The target is a DUF4326 domain-containing protein from Xylanimonas protaetiae.

Target sequence: MPTDVGYVDASAPQRIQLRRTRGWRKPEGAIKVDRTTVWGNPFKVGAVAPAANWPESDPRFSRDGNHTVADAEEAVDLFREMVRRGGWYLCRSYGKPDGQILTVGPMWQPWEPAARLAGHDLACWCPLPEPGEPDHCHAAVLLAIANGGAS

Starting nanobody, numbered sequentially along the chain: QVQLQESGGGLVQAGGSLRLSCAASERISSFYAMGWFRQGPGKEREFAAAILLIIDLTYYADSVKGRFTISRDNDKNTVYLQMNSLKPDDTAVYYCAAIGLRSYGPVSRLSSYNYWGQGTQVTVSS

Backbone model:
Amino acid sequence: MPTDVGYVDASAPQRIQLRRTRGWRKPEGAIKVDRTTVWGNPFKVGAVAPAANWPESDPRFSRDGNHTVADAEEAVDLFREMVRRGGWYLCRSYGKPDGQILTVGPMWQPWEPAARLAGHDLACWCPLPEPGEPDHCHAAVLLAIANGGAS
Amino acid sequence: QVQLQESGGGLVQAGGSLRLSCAASERISSFYAMGWFRQGPGKEREFAAAILLIIDLTYYADSVKGRFTISRDNDKNTVYLQMNSLKPDDTAVYYCAAIGLRSYGPVSRLSSYNYWGQGTQVTVSS
């Protein structure tokens, strides 16, 4: 018989979807992590980015080539890889596919999500996932980094 | 319903090693975190180790740091606890636990975990 000692903290921080509907306001205490903030995901769906942003073991990797971000899952995967690299990522100068590859970042230090975001709901424009499905928003990565190591 | 099944427990002499396994009935990439807790004779259940599956960050209780290593194998839906340099004080029932998606709580806290295994006994003789 499985134990029934499971306990879910209903006050745990959540991911909020920002809305443009009339009268909607971001809940007090929630923090925006969209592209207008230092917390934003630089990898936008449909945008071209250097393929060296993928790990060398990934079939999408290319040292000098480009990759078009196919969907939200790729966007969050690239964000996750950027975080693993200490916040550094690659872009093309002036946004041109044939531009010089530039190294960019970090917009925040590895300790900052825990220091500045822990305990707060995080808000972004990304649609919320269906129950039981992964959240392909970079806010989920930030929530994990900010809260997972807290005591 | 999510089920977690521990294995790999047993009797080992001090200084020895064991590897615990926790097999999940669902893909572990669908969890926020998985971890190991232990309950020694006459003691409260306490945190030992956890992994944030979203970003592969690992956390350890001070009493096990440097001796225990948590790891994952997505293909086998399994999390492992490699326990080296075992001491008699490590004797306990070891419980695997998991935190479902969208519950972003601390991994060292019992109340964060909503799925639990039945436990596996580890006994370290001197």

All structures and binding effects described here come from computation rather than measurement.

## Design 1: Y104M

Y104, in the binder's CDR3, rests against the target's helical residues A140 and L143. Methionine here is predicted to destabilize the complex severely, and the starting design remains the incumbent. The variant cannot be placed reliably on the target, which suggests that a flexible hydrophobic chain is no substitute for tyrosine.

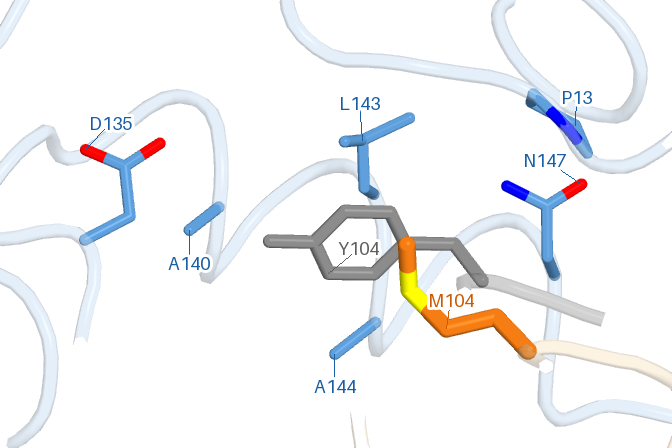
Y104M near target A140, L143 and A144, with the old side chain gray, the new one orange and target residues blue. Each close-up shows one of several predicted models, with close polar atoms joined by dashes; the text follows the consensus of the predictions, so the two can differ.

## Design 2: L52E

In CDR2, L52 lies against target A144 and G148. The glutamate variant scores far below the incumbent and is dropped. No dependable binding pose emerges. Alanine and glycine offer no countercharge, so burying a carboxylate against them is probably costly.

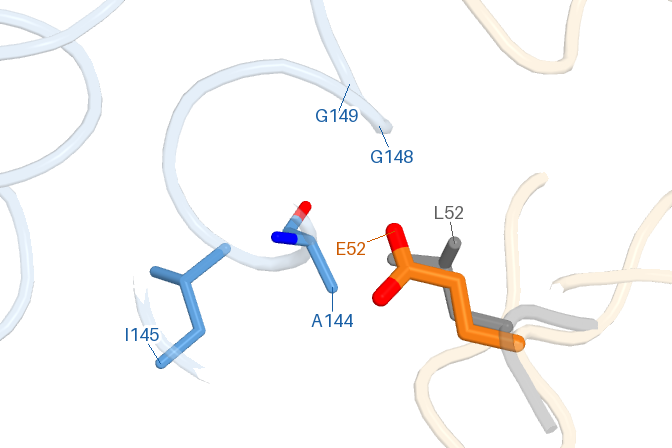
L52E overlaid on the incumbent's pose, beside target A144 and G148.

## Design 3: N114S

N114 in CDR3 only grazes target Y7. With serine, the design comes out ahead in the prediction and becomes the incumbent. S114 sits against both P2 and Y7, so the shorter side chain may let the target's N-terminal segment settle closer.

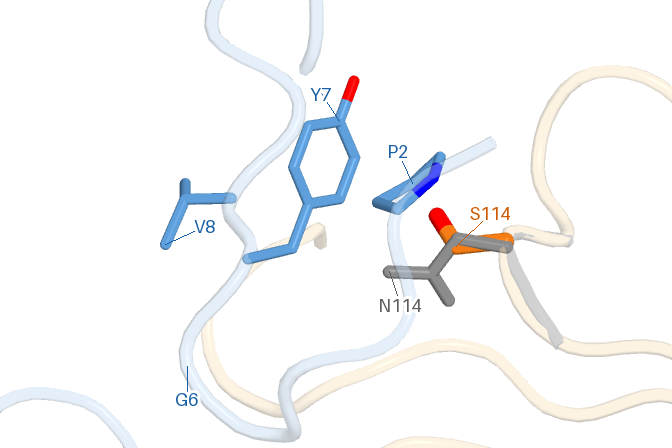
N114S with target P2, Y7 and V8.

## Design 4: L101D/S114K

Both positions are in CDR3, where L101 contacts target E133 and P134, and S114 contacts P2 and Y7. The pair is predicted to destabilize the complex strongly and is not kept. D101 hydrogen bonds to the target's G132 backbone, and K114 meets V8. The pose shifts, bringing binder W116 against target V5 while binder Q1 and V2 lose their contacts with T3 and V5. An acid near E133 or a long lysine replacing serine could each be responsible.

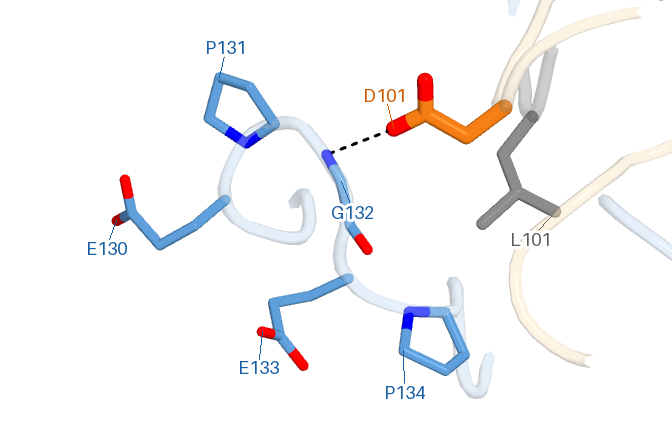
L101D beside target G132, E133 and P134.

## Design 5: Y32N/L101S

Y32 in CDR1 covers target A144, while L101 leans on E133 and P134. This design falls far behind the incumbent in the prediction and is discarded. N32 makes no persistent contact, and S101 hydrogen bonds to the E133 backbone. Among other losses, binder I54 leaves A144. The new bond apparently cannot repay the lost nonpolar contact, although the two substitutions' shares are unknown.

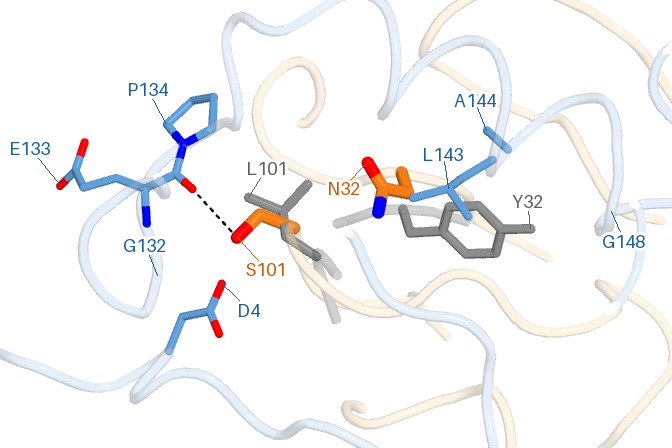
Y32N/L101S with target E133, P134 and A144.

## Design 6: Y59N

Y59 in CDR2 lies across target G148 and G149. Asparagine scores far below the incumbent, which stays in place. N59 only brushes the two glycines, and binder V2 loses target V5. Glycines leave their backbone exposed, a surface that a broad ring probably covers better than a short amide.

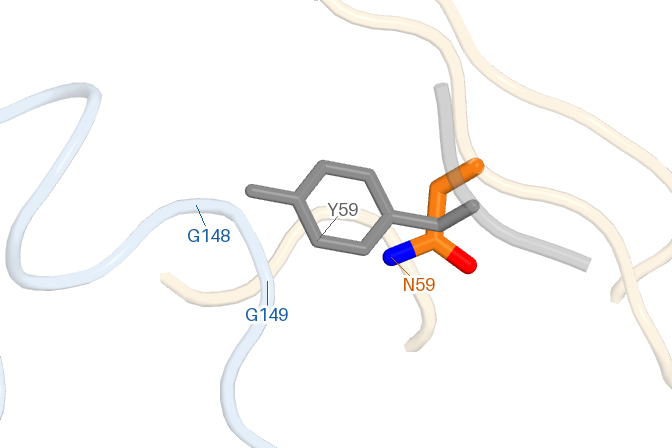
Y59N next to target G148 and G149.

## Design 7: Y115N

Y115 in CDR3 runs along target P2, T3 and D4 and hydrogen bonds to the D4 backbone. The substitution is predicted to destabilize the complex heavily and is set aside. N115 keeps only a faint contact with D4. Binder R102 also loses target P129, and binder V2 and S103 lose hydrogen bonds to T3 and D9. The tyrosine may hold the target's N-terminal segment in position for these other contacts.

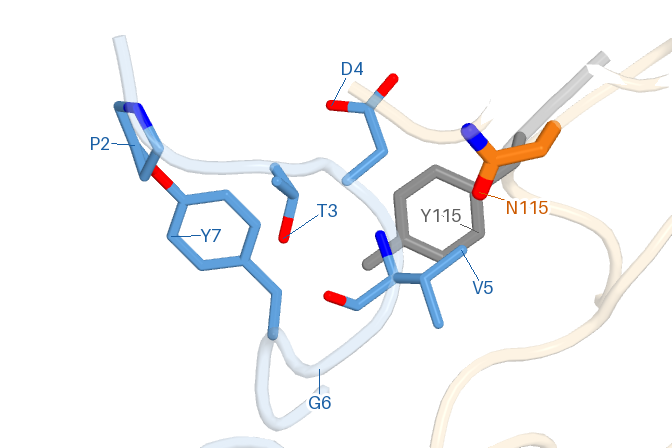
Y115N along target P2, T3 and D4.

## Design 8: L52N

This design replaces the CDR2 leucine that touches target A144 and G148 with asparagine. It scores about level with the incumbent and is not adopted. N52 hydrogen bonds to the A144 backbone. Binder Y59 and Y104 gain bonds to the backbone of target G148 and P13, while losses include the bond from binder V107 to G148. These changes seem to cancel. Read alongside L52E, the result suggests that the site tolerates a compact neutral amide but not a longer, charged side chain.

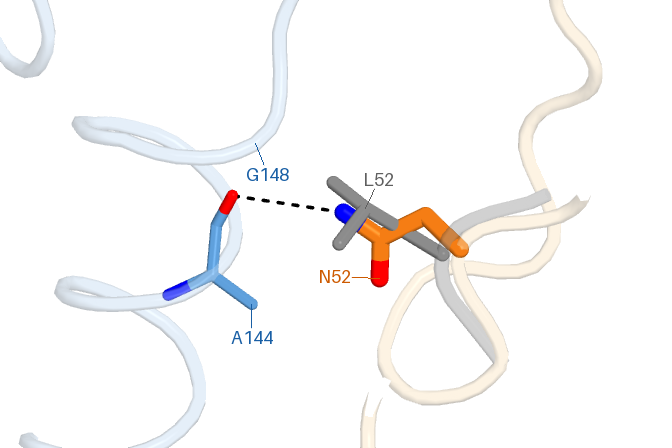
L52N beside target A144 and G148.

## Design 9: G105V

G105 in CDR3 makes only marginal contact with target A12, N147 and G148. Valine is predicted to stabilize the complex, and this design becomes the incumbent, retaining N114S. V105 rests on A12. Nearby contacts rearrange, with binder I54 moving from target A144 to A140 and binder I55 gaining contact with R84. Valine may fill a small gap or restrict a loop that glycine leaves flexible.

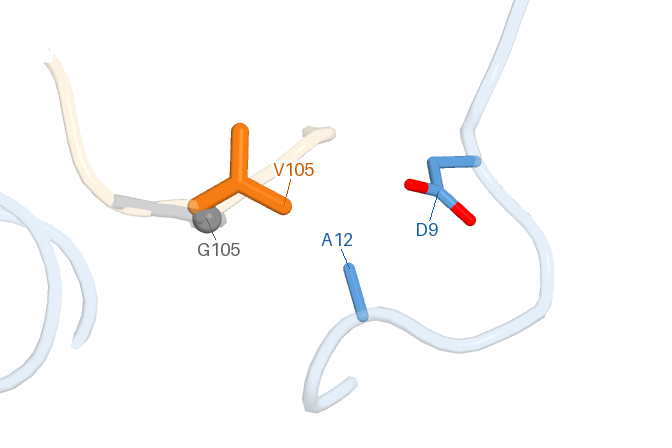
G105V with target D9 and A12.

## Design 10: Y59G/Y104F

In the incumbent, binder Y59 touches target G149, and Y104 touches A140 and L143. The double substitution comes out far behind in the prediction and is not carried forward. Its position on the target is uncertain. Removing the ring at 59 could suffice, given Y59N, so this design does not establish whether Y104 needs its hydroxyl.

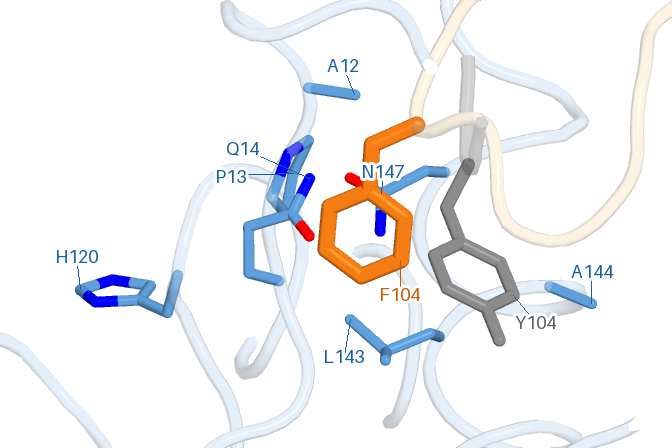
Y104F overlaid on the incumbent's pose, near target P13, L143 and N147.

## Design 11: Y104N

Asparagine replaces the CDR3 tyrosine that contacts target A140 and L143. The design scores below the incumbent and is dropped. N104 keeps L143, gives up A140 and hydrogen bonds to the P13 backbone. Binder R102 gains bonds to target Q14 and E133, while the binder's N-terminus loses T3 and V5. The new polar contacts may partly offset the missing ring, which could explain a milder penalty than with methionine.

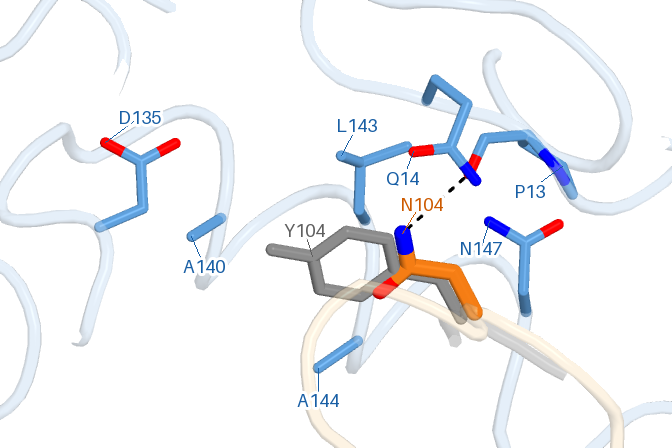
Y104N among target P13, A140 and L143.

## Design 12: I55D/Y59L

I55 in CDR2 nestles among target R80, V83, R84 and I145, with a hydrogen bond from its backbone to R84; Y59 contacts G149. A large destabilization of the complex is predicted, so the incumbent stands. The variant has no well-defined pose. Despite the nearby arginines, aspartate may suit this site poorly because V83, I145 and the arginine stems are nonpolar. The loss of the Y59 ring is an equally plausible cause.

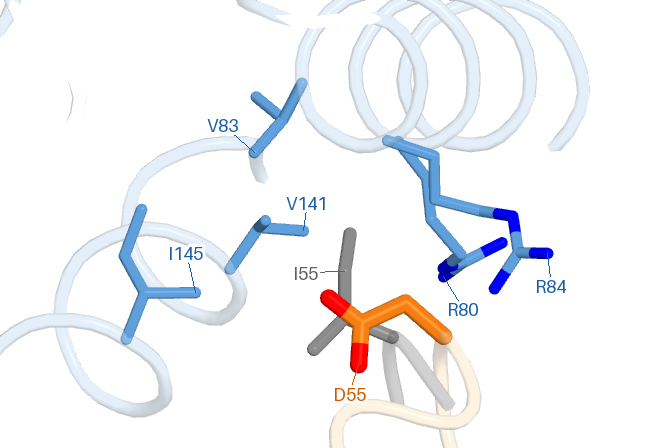
I55D overlaid on the incumbent's pose, among target R80, V83, R84 and I145.

## Design 13: Y104T

Threonine takes the place of binder Y104, which sits on target A140 and L143. The variant scores far below the incumbent and is discarded. No trustworthy pose is found. A short, branched side chain probably reproduces neither the ring's coverage nor asparagine's compensating hydrogen bond.

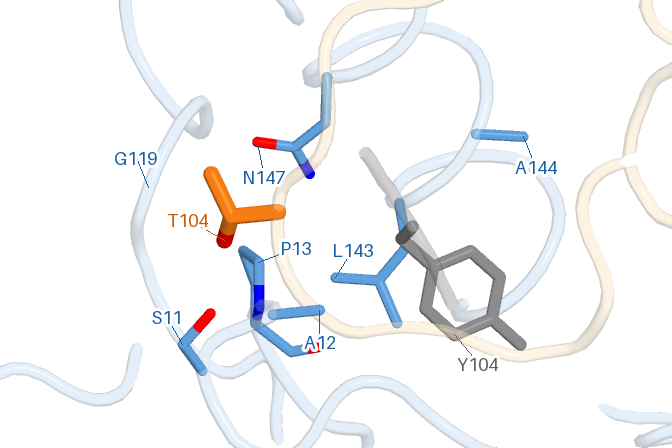
Y104T overlaid on the incumbent's pose, near target P13, L143 and N147.

## Design 14: S30L

S30 in CDR1 just skims target V5. Leucine leaves the predicted stability essentially unchanged, and the incumbent is retained. L30 reaches target P134 and binder L52 regains G148, while binder Q1 loses T3. The added nonpolar contact may be too peripheral to matter.

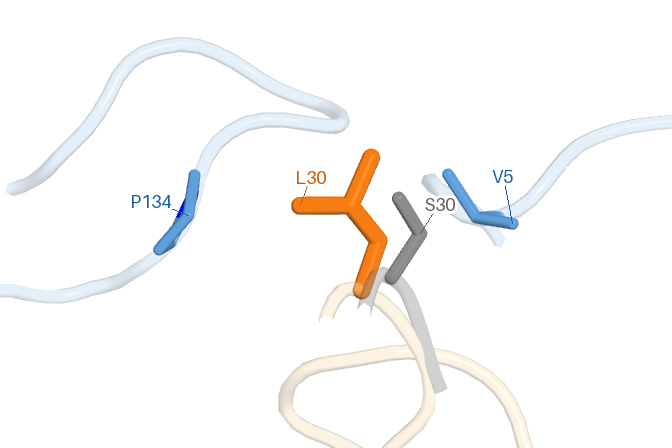
S30L with target V5 and P134.

## Design 15: F31V/L101H

F31 in CDR1 has little contact beyond a glancing one with target V5, and L101 in CDR3 rests on P134. In the prediction the pair comes out far behind, and it is not kept. The binder cannot be positioned with any certainty. Histidine may fit poorly at 101, or F31 may support the binder's own loops, but the contacts do not settle the cause.

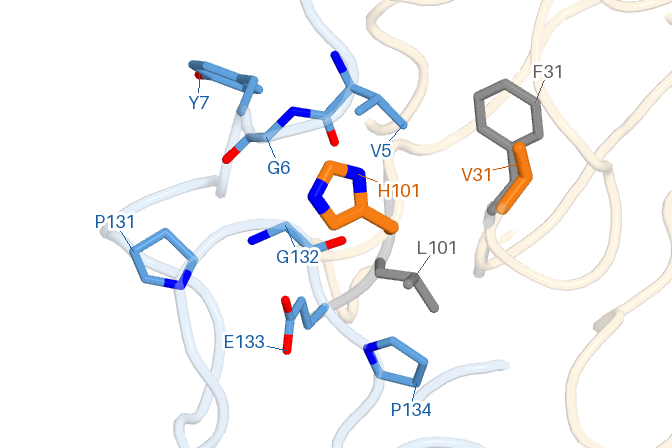
F31V/L101H overlaid on the incumbent's pose, near target V5, E133 and P134.

## Design 16: G100P/R102H

Within CDR3, G100 hardly reaches target Y7, and R102 lies against P129. Together the substitutions are predicted to stabilize the complex, making this design the incumbent. P100 rests against Y7. H102 keeps P129, adds P134 and D135, and hydrogen bonds to the E133 backbone. Binder L101 regains E133, although the binder's N-terminus lets go of T3 and V5. Proline may stiffen CDR3 while the compact histidine ring fits the target loop, but neither is tested alone.

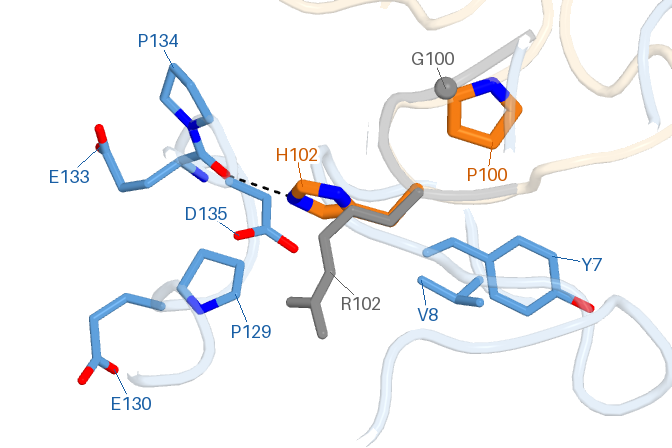
G100P/R102H with target Y7, P129, E133, P134 and D135.

## Design 17: Y104R/P106I

Binder Y104 contacts target A140 and L143, and its CDR3 neighbor P106 contacts A150. This combination scores far below the incumbent and is dropped. The prediction yields no reliable arrangement of the two proteins. Arginine brings charge to a nonpolar patch, and removing proline may loosen the loop; either could account for the result.

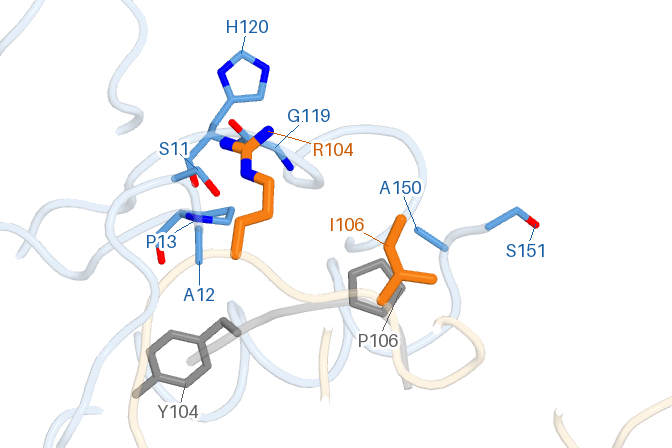
Y104R/P106I overlaid on the incumbent's pose, near target A12, P13 and A150.

## Design 18: V105Q

In the incumbent, binder V105 only lightly touches target D9, A12, N147 and G148. Glutamine comes out roughly even in the prediction and is not adopted. Q105 contacts A12 and hydrogen bonds to D9 and S11, bonds that may do little more than replace those to water. Since two such different side chains perform alike, the earlier gain may stem from replacing glycine rather than from valine specifically.

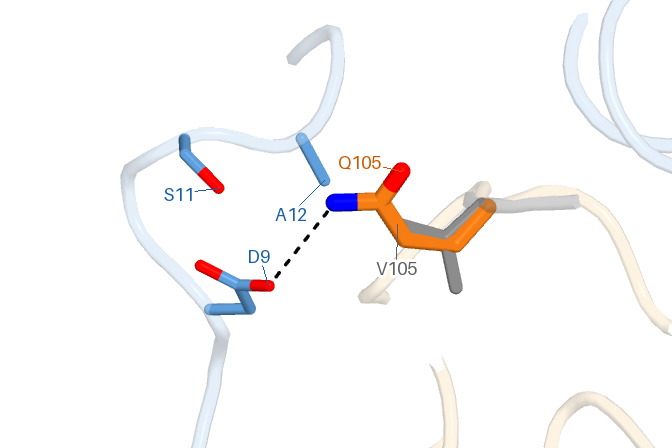
V105Q beside target D9, S11 and A12.

## The best design and what the predictions favor

Design 16 is the best overall. It carries G100P/R102H/G105V/N114S, all in CDR3, and scores far above the starting nanobody, with a confidently predicted interface.

Final sequence: QVQLQESGGGLVQAGGSLRLSCAASERISSFYAMGWFRQGPGKEREFAAAILLIIDLTYYADSVKGRFTISRDNDKNTVYLQMNSLKPDDTAVYYCAAIPLHSYVPVSRLSSYSYWGQGTQVTVSS

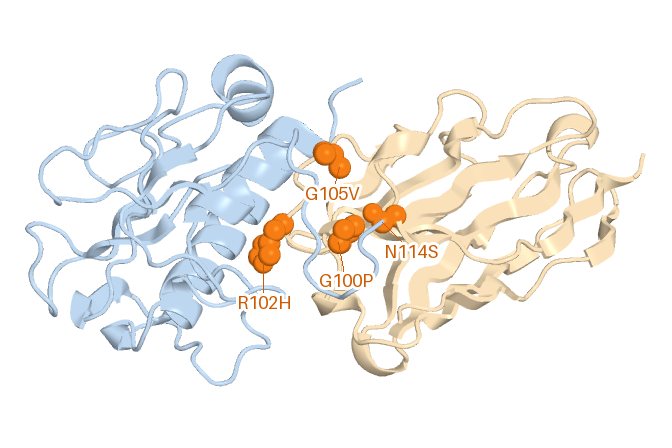
The final complex, with the target pale blue, the binder pale orange and side chains that differ from the start shown as orange spheres.

The predictions favor broad, largely nonpolar coverage of the target's helices. Binder Y32, L52, I54 and Y104 cover the stretch from A140 to G148, and I55 sits among R80, V83, R84 and I145. Tyrosine is preferred over every replacement tried alone at 104, at 59 over the target's glycines, and at 115, which contacts the target's N-terminus when tested. Position 52 accepts leucine or asparagine. The case for keeping Y32, I55, L101 and P106 is less direct, since they are changed only in pairs.

Around this core, binder I54 hydrogen bonds through its backbone to target R80, and V107 and R109 bond to the backbone of G148 and S151. The predictions also favor a small serine at 114, valine or glutamine over glycine at 105, and proline at 100 paired with histidine at 102 against target Y7 and the P129 to D135 loop.

They disfavor glutamate at 52, shrinking the interface tyrosines, and the paired substitutions that put charge at 55, 101, 104 or 114. A new hydrogen bond alone is not enough to improve predicted binding, least of all when it comes at the expense of nonpolar contact.